# What does the face of SdhE ask of a binder?

How do you hold a surface that is greasy in the middle and charged around the edges? That is the problem posed by SdhE, the FAD assembly factor from Chromatiaceae, a small helical protein that helps load FAD onto succinate dehydrogenase. The site offers Leu24, Leu29, Phe64, Met65 and Leu83 as oily ground. Among and around them stand acids such as Glu25 and arginines such as Arg32 and Arg87. A side chain that suits one spot may be a poor guest a few ångströms away.

Target sequence: MEQSSQDAASELRRLRWQCRRGMLELDHLLDRFLDLGYADLDEGRRETFLRLLGEQDQRLSDWFMSRAPASDEALQDLVDHILDVVRAPAPGG

Our binder is a 65-residue minibinder. Helix 1 lies near the target's Leu24 and Glu25. Helix 2 runs past Met65, Leu83 and Arg87 at one end and His28 and Arg32 at the other.

Starting design: MSKKEHKRQLKRLLKRYRKMLRYFRKKLKSLKGAPGSERRKALERHETMVMIFLEVIEMAAKKVQ

The two are predicted to dock like this:
Amino acid sequence: MEQSSQDAASELRRLRWQCRRGMLELDHLLDRFLDLGYADLDEGRRETFLRLLGEQDQRLSDWFMSRAPASDEALQDLVDHILDVVRAPAPGG
Amino acid sequence: MSKKEHKRQLKRLLKRYRKMLRYFRKKLKSLKGAPGSERRKALERHETMVMIFLEVIEMAAKKVQ
Repeated sequence: MEQSSQDAASELRRLRWQCRRGMLELDHLLDRFLDLGYADLDEGRRETFLRLLGEQDQRLSDWFMSRAPASDEALQDLVDHILDVVRAPAPGG
Repeated sequence: MSKKEHKRQLKRLLKRYRKMLRYFRKKLKSLKGAPGSERRKALERHETMVMIFLEVIEMAAKKVQ
């Protein structure tokens, strides 16, 4: 009955491990998203996030740097969302 | 990876992303007469992405030190 909170902690630990890919800027970007926005994703977008993690680092970097579009609209929408979430607070602060 | 090597790699990334940011800002200034064009919109997106990564790298560098 109380497994749901331990399951969520285990899932996050597994996801952080999957986000450690060896490209430091991507590792830190994704880790920041796990901190700030992963919990708010619905199930469909969490499945899209798993698809995103299955891509090669070079392709992910190209998507996040806008060098190439993501493979489909769901992935592109998620890339844009991740960038919005990890962006620093509004200017003027 | 060792702490020393991790810090060194982050310093190299900072240098690279700061250089990229200066490049895109310079390019955008040269296109001042074309607001709203698709080329200007693309450059603004690149500048924004470089700024986001630079902030993420800076935060990571603070954690290592």

Every structure and every verdict on binding here is computed; none is measured. Each round tests a change against the best design so far, which we call the baseline. Try to guess each answer before reading on.

## 1. Position 46, helix 2

Does glutamine in place of His46 improve complementarity at the interface with the target? Yes, predicted binding improves, and the swap becomes part of the baseline. His46 hydrogen-bonds to the backbone of the target's Met65 and packs against Ser66. Gln46 keeps only the Ser66 contact in the model. On paper that is a loss, so the contacts don't explain the gain.

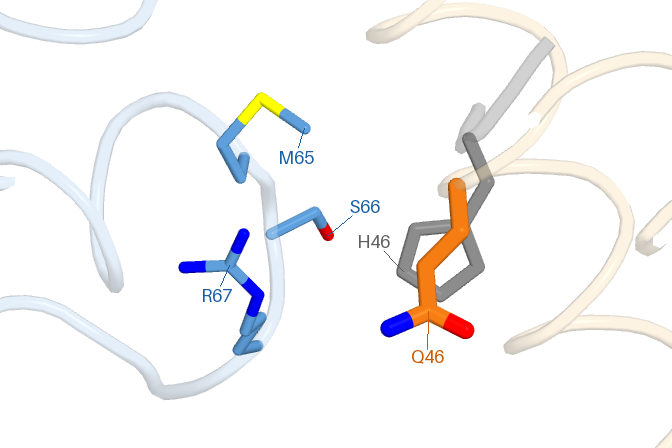
Glutamine in place of His46, with the old side chain in gray, the new one in orange and the target's Met65, Ser66 and Arg67 in blue. In every panel, a dashed line is a polar contact in that particular model; the discussion ignores those that don't recur across predictions.

## 2. Position 55, helix 2

What is the net effect on binding when the baseline takes tryptophan in place of Glu55? A net loss, by prediction, so the baseline stays as it is. Glu55 makes only slight contact with the target's Arg87. Trp55 leaves that arginine and lies against Arg32 instead. A likely reason is charge: the swap removes an acid from a neighborhood of target arginines, and the new aromatic contact doesn't make up for it.

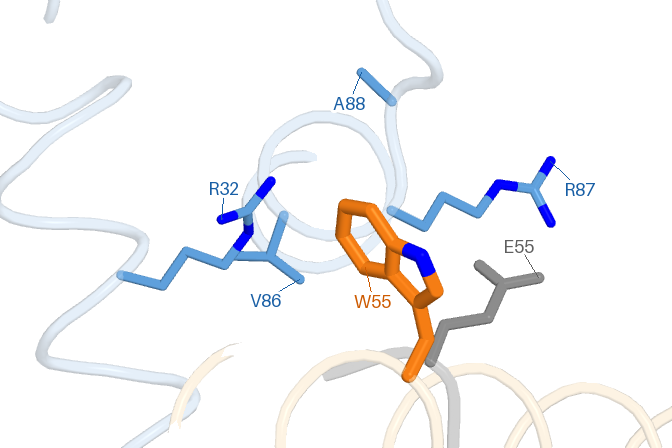
Tryptophan in place of Glu55, shown with the target's Arg32, Val86, Arg87 and Ala88.

## 3. Positions 17 and 63, helices 1 and 2

Good or bad for binding: methionine in place of Tyr17 together with arginine in place of Lys63? Bad, and by a wide margin in the prediction; neither swap is kept. Tyr17, on helix 1, hydrogen-bonds to the target's Glu25 and packs on both Glu25 and Met65. Lys63, near the end of helix 2, has no lasting contact to lose. The model can't place the double variant with confidence, so there are no new contacts to read. Methionine can't replace tyrosine's hydrogen bond, which may matter here, but the two swaps are never tested apart.

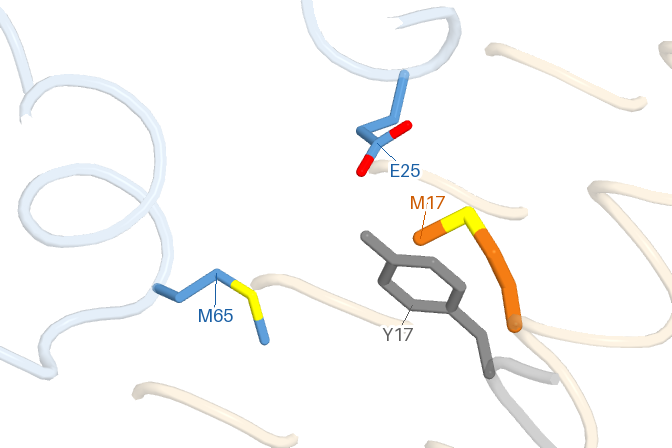
Methionine in place of Tyr17, shown with the target's Glu25 and Met65.

## 4. Position 53, helix 2

Is tryptophan in place of Phe53 an upgrade over the baseline for binding? No, the prediction makes it a downgrade, and Phe53 stays. Phe53 sits mid-helix against the target's Glu25, Leu29, Phe64 and Met65. Trp53 holds all four and adds Leu26. Yet elsewhere the binder's Tyr17 loses its packing on Met65. Perhaps the larger ring system crowds a space that phenylalanine already fills. More contact at one position isn't always a better interface.

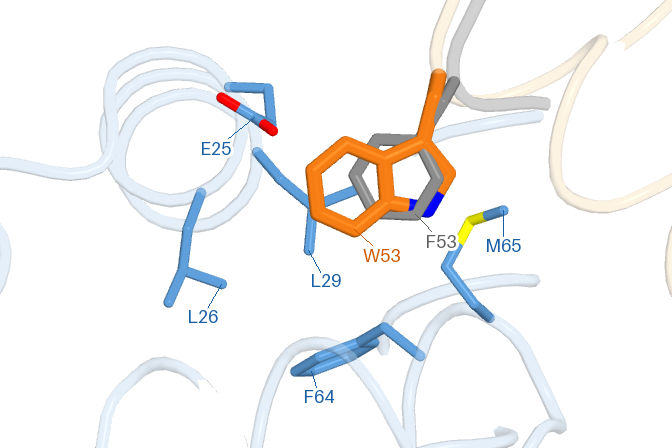
Tryptophan in place of Phe53, shown with the target's Glu25, Leu26, Leu29, Phe64 and Met65.

## 5. Position 48, helix 2

Suppose glutamate were introduced in place of Thr48. What would happen to binding? It would likely improve, the model says, and Glu48 joins the baseline. Thr48 only grazes the target's Arg87, whereas Glu48 forms a salt bridge with it. The plain inference is that an acid facing a basic residue gains an attraction that threonine, being uncharged, can't supply.

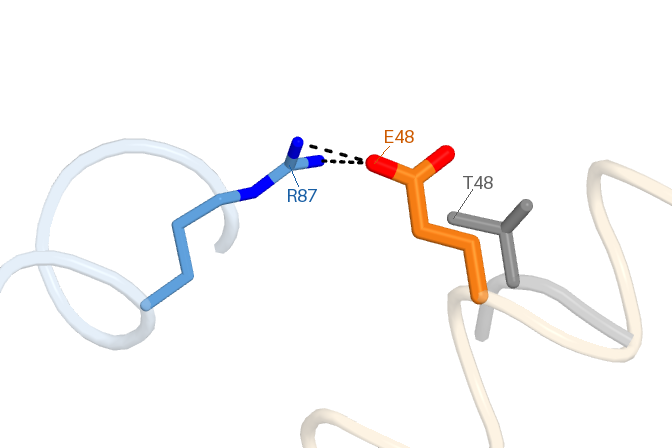
Glutamate in place of Thr48, shown with the target's Arg87.

## 6. Position 60, helix 2

Relative to the baseline, is the variant with asparagine in place of Ala60 a tighter or a looser binder of the target? Looser, and much looser, in the prediction; Ala60 remains. This small residue, late in helix 2, packs on the target's His28. With Asn60 the model offers no placement we can trust, so the new contacts are unknown. Asparagine is both bulkier and more polar than alanine, and either property could be unwelcome in a close-packed spot.

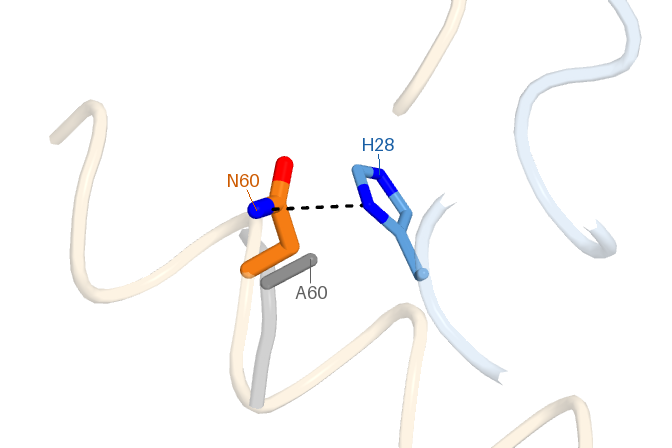
Asparagine in place of Ala60, shown with the target's His28.

## 7. Position 57, helix 2

Does valine in place of Ile57 improve complementarity with the target? No, predicted binding worsens, and the baseline keeps its isoleucine. Ile57 packs on the target's Glu25, and so does Val57. What goes missing is elsewhere: the binder's His6 no longer hydrogen-bonds to the target's His28. Valine is slightly smaller, so it may fill its space less well, though the contacts don't show how that would reach His6.

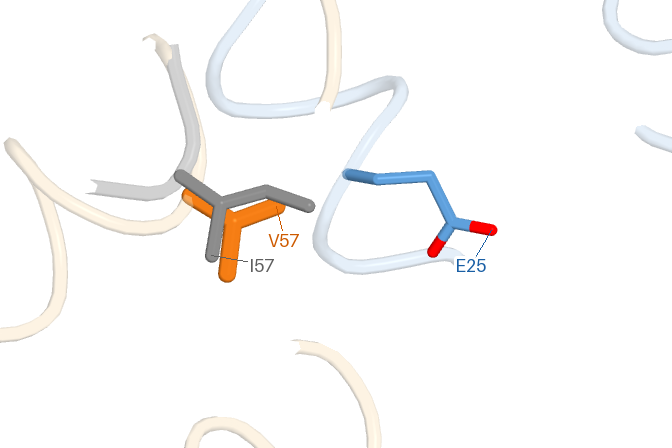
Valine in place of Ile57, shown with the target's Glu25.

## 8. Position 49, helix 2

What is the net effect on binding of phenylalanine in place of Met49? A large net loss, as predicted, so the baseline is unchanged. Met49 packs on the target's Phe64, Met65 and Leu83. Phe49 touches all three and Ser66 as well, while over on helix 1 the binder's Leu10 loses its packing on Leu24. One possible reason is that a rigid ring adapts less easily here than methionine's flexible chain.

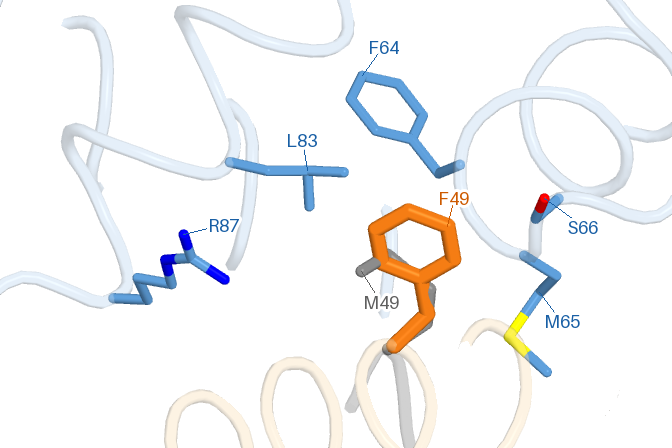
Phenylalanine in place of Met49, shown with the target's Phe64, Met65, Ser66, Leu83 and Arg87.

## 9. Position 60 again

Good or bad for binding: threonine in place of Ala60? Bad, according to the prediction, though not as severely as asparagine at the same place. Alanine stays in the baseline. Thr60 still packs on the target's His28, just as Ala60 does, so the listed contacts alone don't account for the loss. Threonine, like asparagine, is larger and more polar than alanine, and the inference from round 6 fits here too.

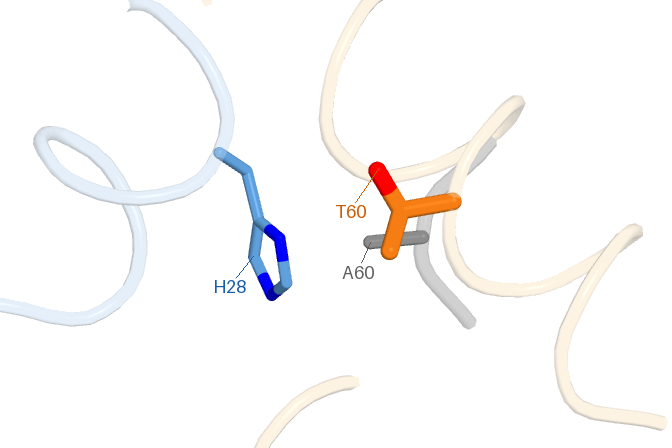
Threonine in place of Ala60, shown with the target's His28.

## 10. Position 13, helix 1

Is tyrosine in place of Leu13 an upgrade over the baseline for binding? No, it's a steep downgrade in the prediction, and Leu13 is retained. Leu13 packs on the target's Leu24 and Glu25. The tyrosine variant has no reliably modelled placement, so we can't say what it touches. Tyrosine is much larger than leucine and carries a polar group, which may be too much for this spot beside Leu24.

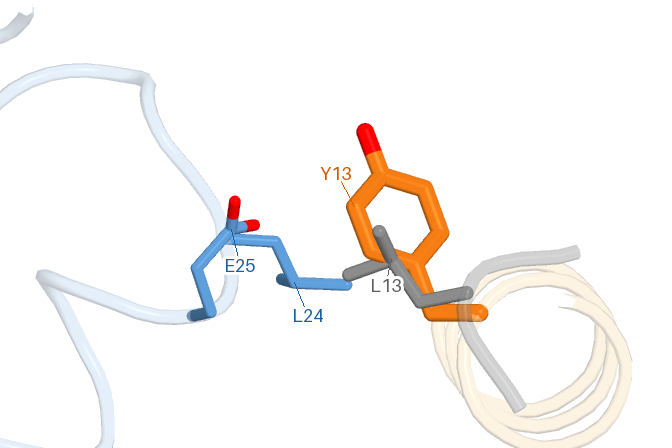
Tyrosine in place of Leu13, shown with the target's Leu24 and Glu25.

## 11. Position 52, helix 2

Suppose asparagine were introduced in place of Ile52. What would happen to binding? It would probably weaken, and heavily, by the model's estimate; the baseline holds on to Ile52. That isoleucine packs on the target's Leu83 and Arg87. With Asn52, the model no longer gives a dependable position. The likely reason is polarity: asparagine is a poor substitute for a greasy side chain next to a leucine.

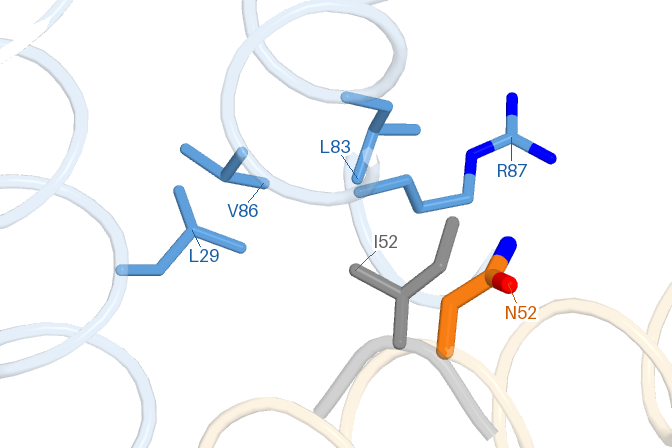
Asparagine in place of Ile52, shown with the target's Leu29, Leu83, Val86 and Arg87.

## 12. Positions 45 and 57, helix 2

Relative to the baseline, is the variant with glutamine in place of Arg45 and lysine in place of Ile57 a tighter or a looser binder? Far looser, as predicted, and neither swap is carried forward. Arg45 has only slight contact with the target's Ser66, while Ile57 packs on Glu25. The pair yields no trustworthy pose. Lysine gives up isoleucine's greasy character, a plausible cost even beside an acid, but nothing here separates its effect from that of Gln45.

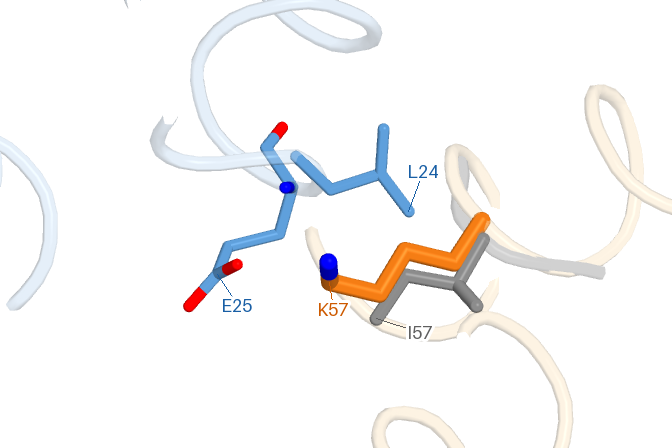
Lysine in place of Ile57, with the variant laid onto the earlier design's pose and the target's Leu24 and Glu25 shown.

## 13. Position 49 again

Does arginine in place of Met49 improve complementarity with the target? Yes, predicted binding improves, and Arg49 enters the baseline. Met49 packs on the target's Phe64, Met65 and Leu83. Arg49 keeps Met65 and Leu83, adds Ser66, and trades its packing on Phe64 for a hydrogen bond to that residue's backbone. The inference is that a long side chain with a polar end can lie along greasy neighbors and still make a hydrogen bond, which methionine doesn't do here.

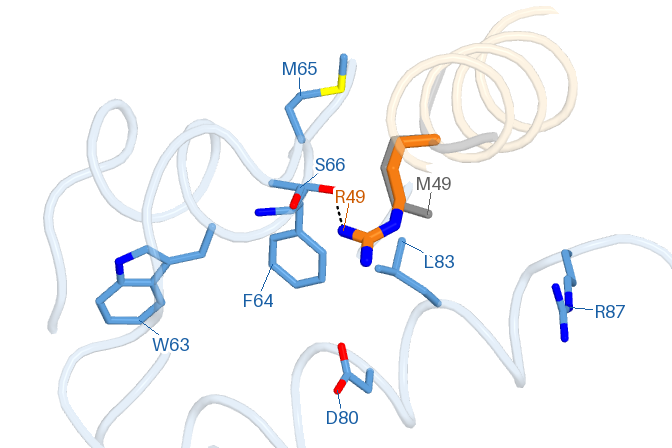
Arginine in place of Met49, shown with the target's Trp63, Phe64, Met65, Ser66, Asp80, Leu83 and Arg87.

## 14. Positions 7 and 59, helices 1 and 2

What is the net effect on binding when leucine replaces Lys7 and arginine replaces Met59? A net gain, in the prediction, and both swaps join the baseline. Does that surprise you? Position 7, on helix 1, has no lasting target contact before or after. Met59, late in helix 2, packs on the target's Arg32; Arg59 does too, but now two positive charges sit close together, which should repel. The contacts don't explain the gain, and the pair gives no way to assign it.

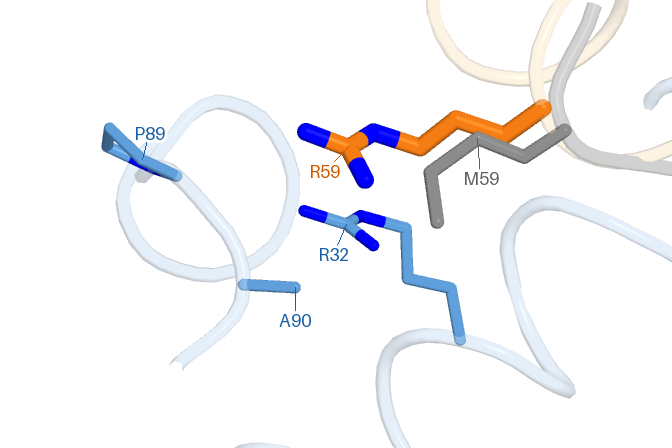
Arginine in place of Met59, shown with the target's Arg32, Pro89 and Ala90.

## 15. Position 10, helix 1

Good or bad for binding: arginine in place of Leu10? Bad, by prediction, so Leu10 stays. Leu10 packs on the target's Leu24; Arg10 merely brushes Leu24 and His28. The binder's His6 also loses its packing on Leu24 and its hydrogen bond to His28, and Arg49 loses a hydrogen bond to the backbone of Trp63. A charged side chain is probably a poor trade for a greasy one against a leucine.

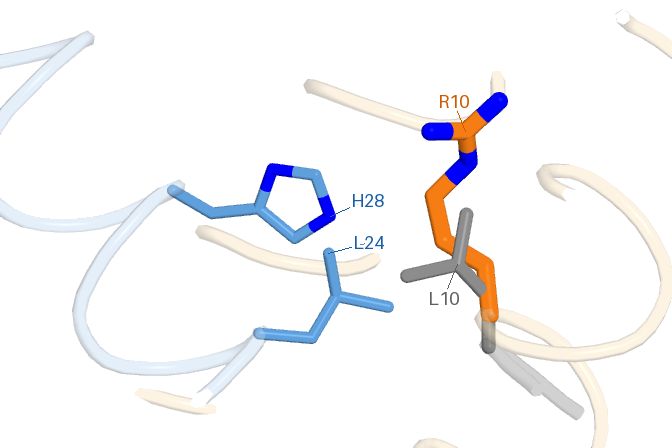
Arginine in place of Leu10, shown with the target's Leu24 and His28.

## 16. Positions 9 and 49, helices 1 and 2

Is the pairing of isoleucine in place of Gln9 with leucine in place of Arg49 an upgrade over the baseline? No, it's a predicted downgrade, and both original residues stay. Ile9 does pack on the target's Leu24, which Gln9 only skims. Leu49, however, gives up Arg49's hydrogen bonds to the backbones of Trp63 and Phe64, along with its packing on Phe64. Gln46 gains a hydrogen bond to the backbone of Met65, but Leu13 loses Leu24, Arg16 its salt bridge with Glu25, and Tyr17 its packing on Met65. The lost hydrogen bonds may weigh most, though the swaps come together and can't be judged singly.

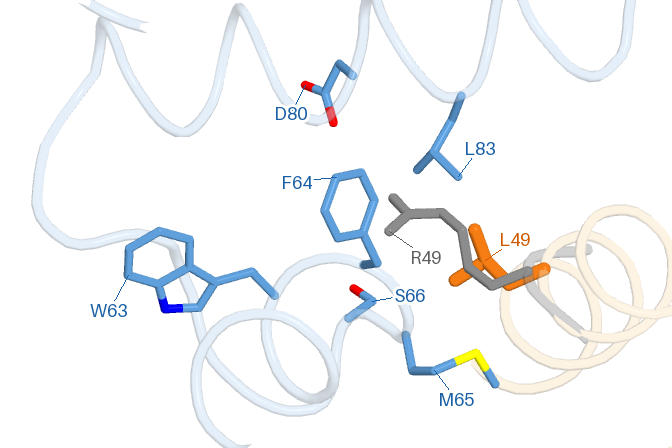
Leucine in place of Arg49, shown with the target's Trp63, Phe64, Met65, Ser66, Asp80 and Leu83.

## 17. Position 13 again

Suppose valine were introduced in place of Leu13. What would happen to binding? Probably little change at all, the model suggests, and the baseline keeps leucine. Leu13 packs on the target's Leu24 and Glu25; Val13 keeps only Glu25. Valine is smaller but still greasy, which may be why this swap is tolerated where tyrosine isn't.

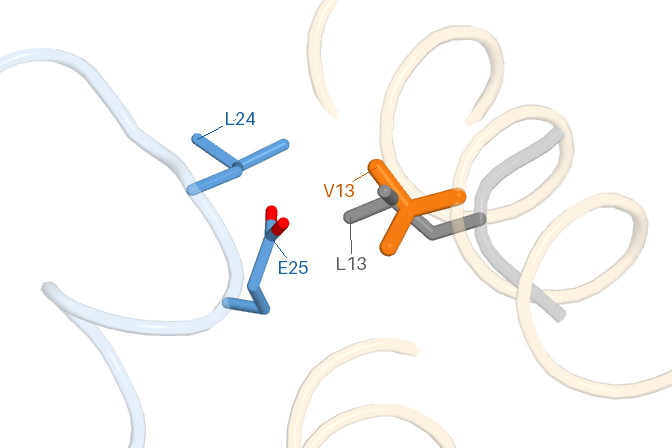
Valine in place of Leu13, shown with the target's Leu24 and Glu25.

## Where the design ends up

The overall best is the baseline that emerges from round 14. It carries Leu7, Gln46, Glu48, Arg49 and Arg59, and its predicted binding is far better than the starting design's.

Final design: MSKKEHLRQLKRLLKRYRKMLRYFRKKLKSLKGAPGSERRKALERQEERVMIFLEVIERAAKKVQ

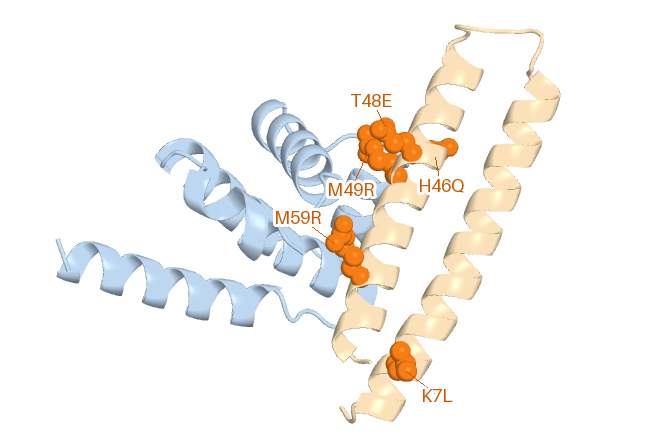
The whole final complex, with the target in pale blue, the binder in pale orange and the side chains that differ from the start as orange spheres.

## What this target wants from a binder

So what do the predictions favor? On helix 1, they favor a greasy residue at position 10 against the target's Leu24, and a modest one at 13, where leucine and valine do about equally well and tyrosine does badly. Tyr17 looks worth keeping for its contacts with Glu25 and Met65, though its only test came paired with another swap.

On helix 2, the predictions favor isoleucine at 52 near Leu83, phenylalanine rather than tryptophan at 53, and isoleucine rather than valine at 57. Position 60 should stay small: both larger, polar replacements for alanine lose ground beside His28.

Charge pays where it has a partner. Glutamate at 48 meets Arg87, and arginine at 49 reaches backbone while lying along greasy neighbors. Phenylalanine is a poor choice at 49, and leucine looks like one too, though it was tried only alongside a change at 9.

Some gains remain unexplained. Glutamine at 46 is favored despite a lost hydrogen bond, and the joint change at 7 and 59 helps despite placing arginine near Arg32. Keep those choices, but don't build a rule on them. The broad advice is to avoid polar or charged replacements where a greasy side chain meets a leucine, avoid extra bulk where the fit is already close, and check what a swap does to its neighbors as well as to its own contacts.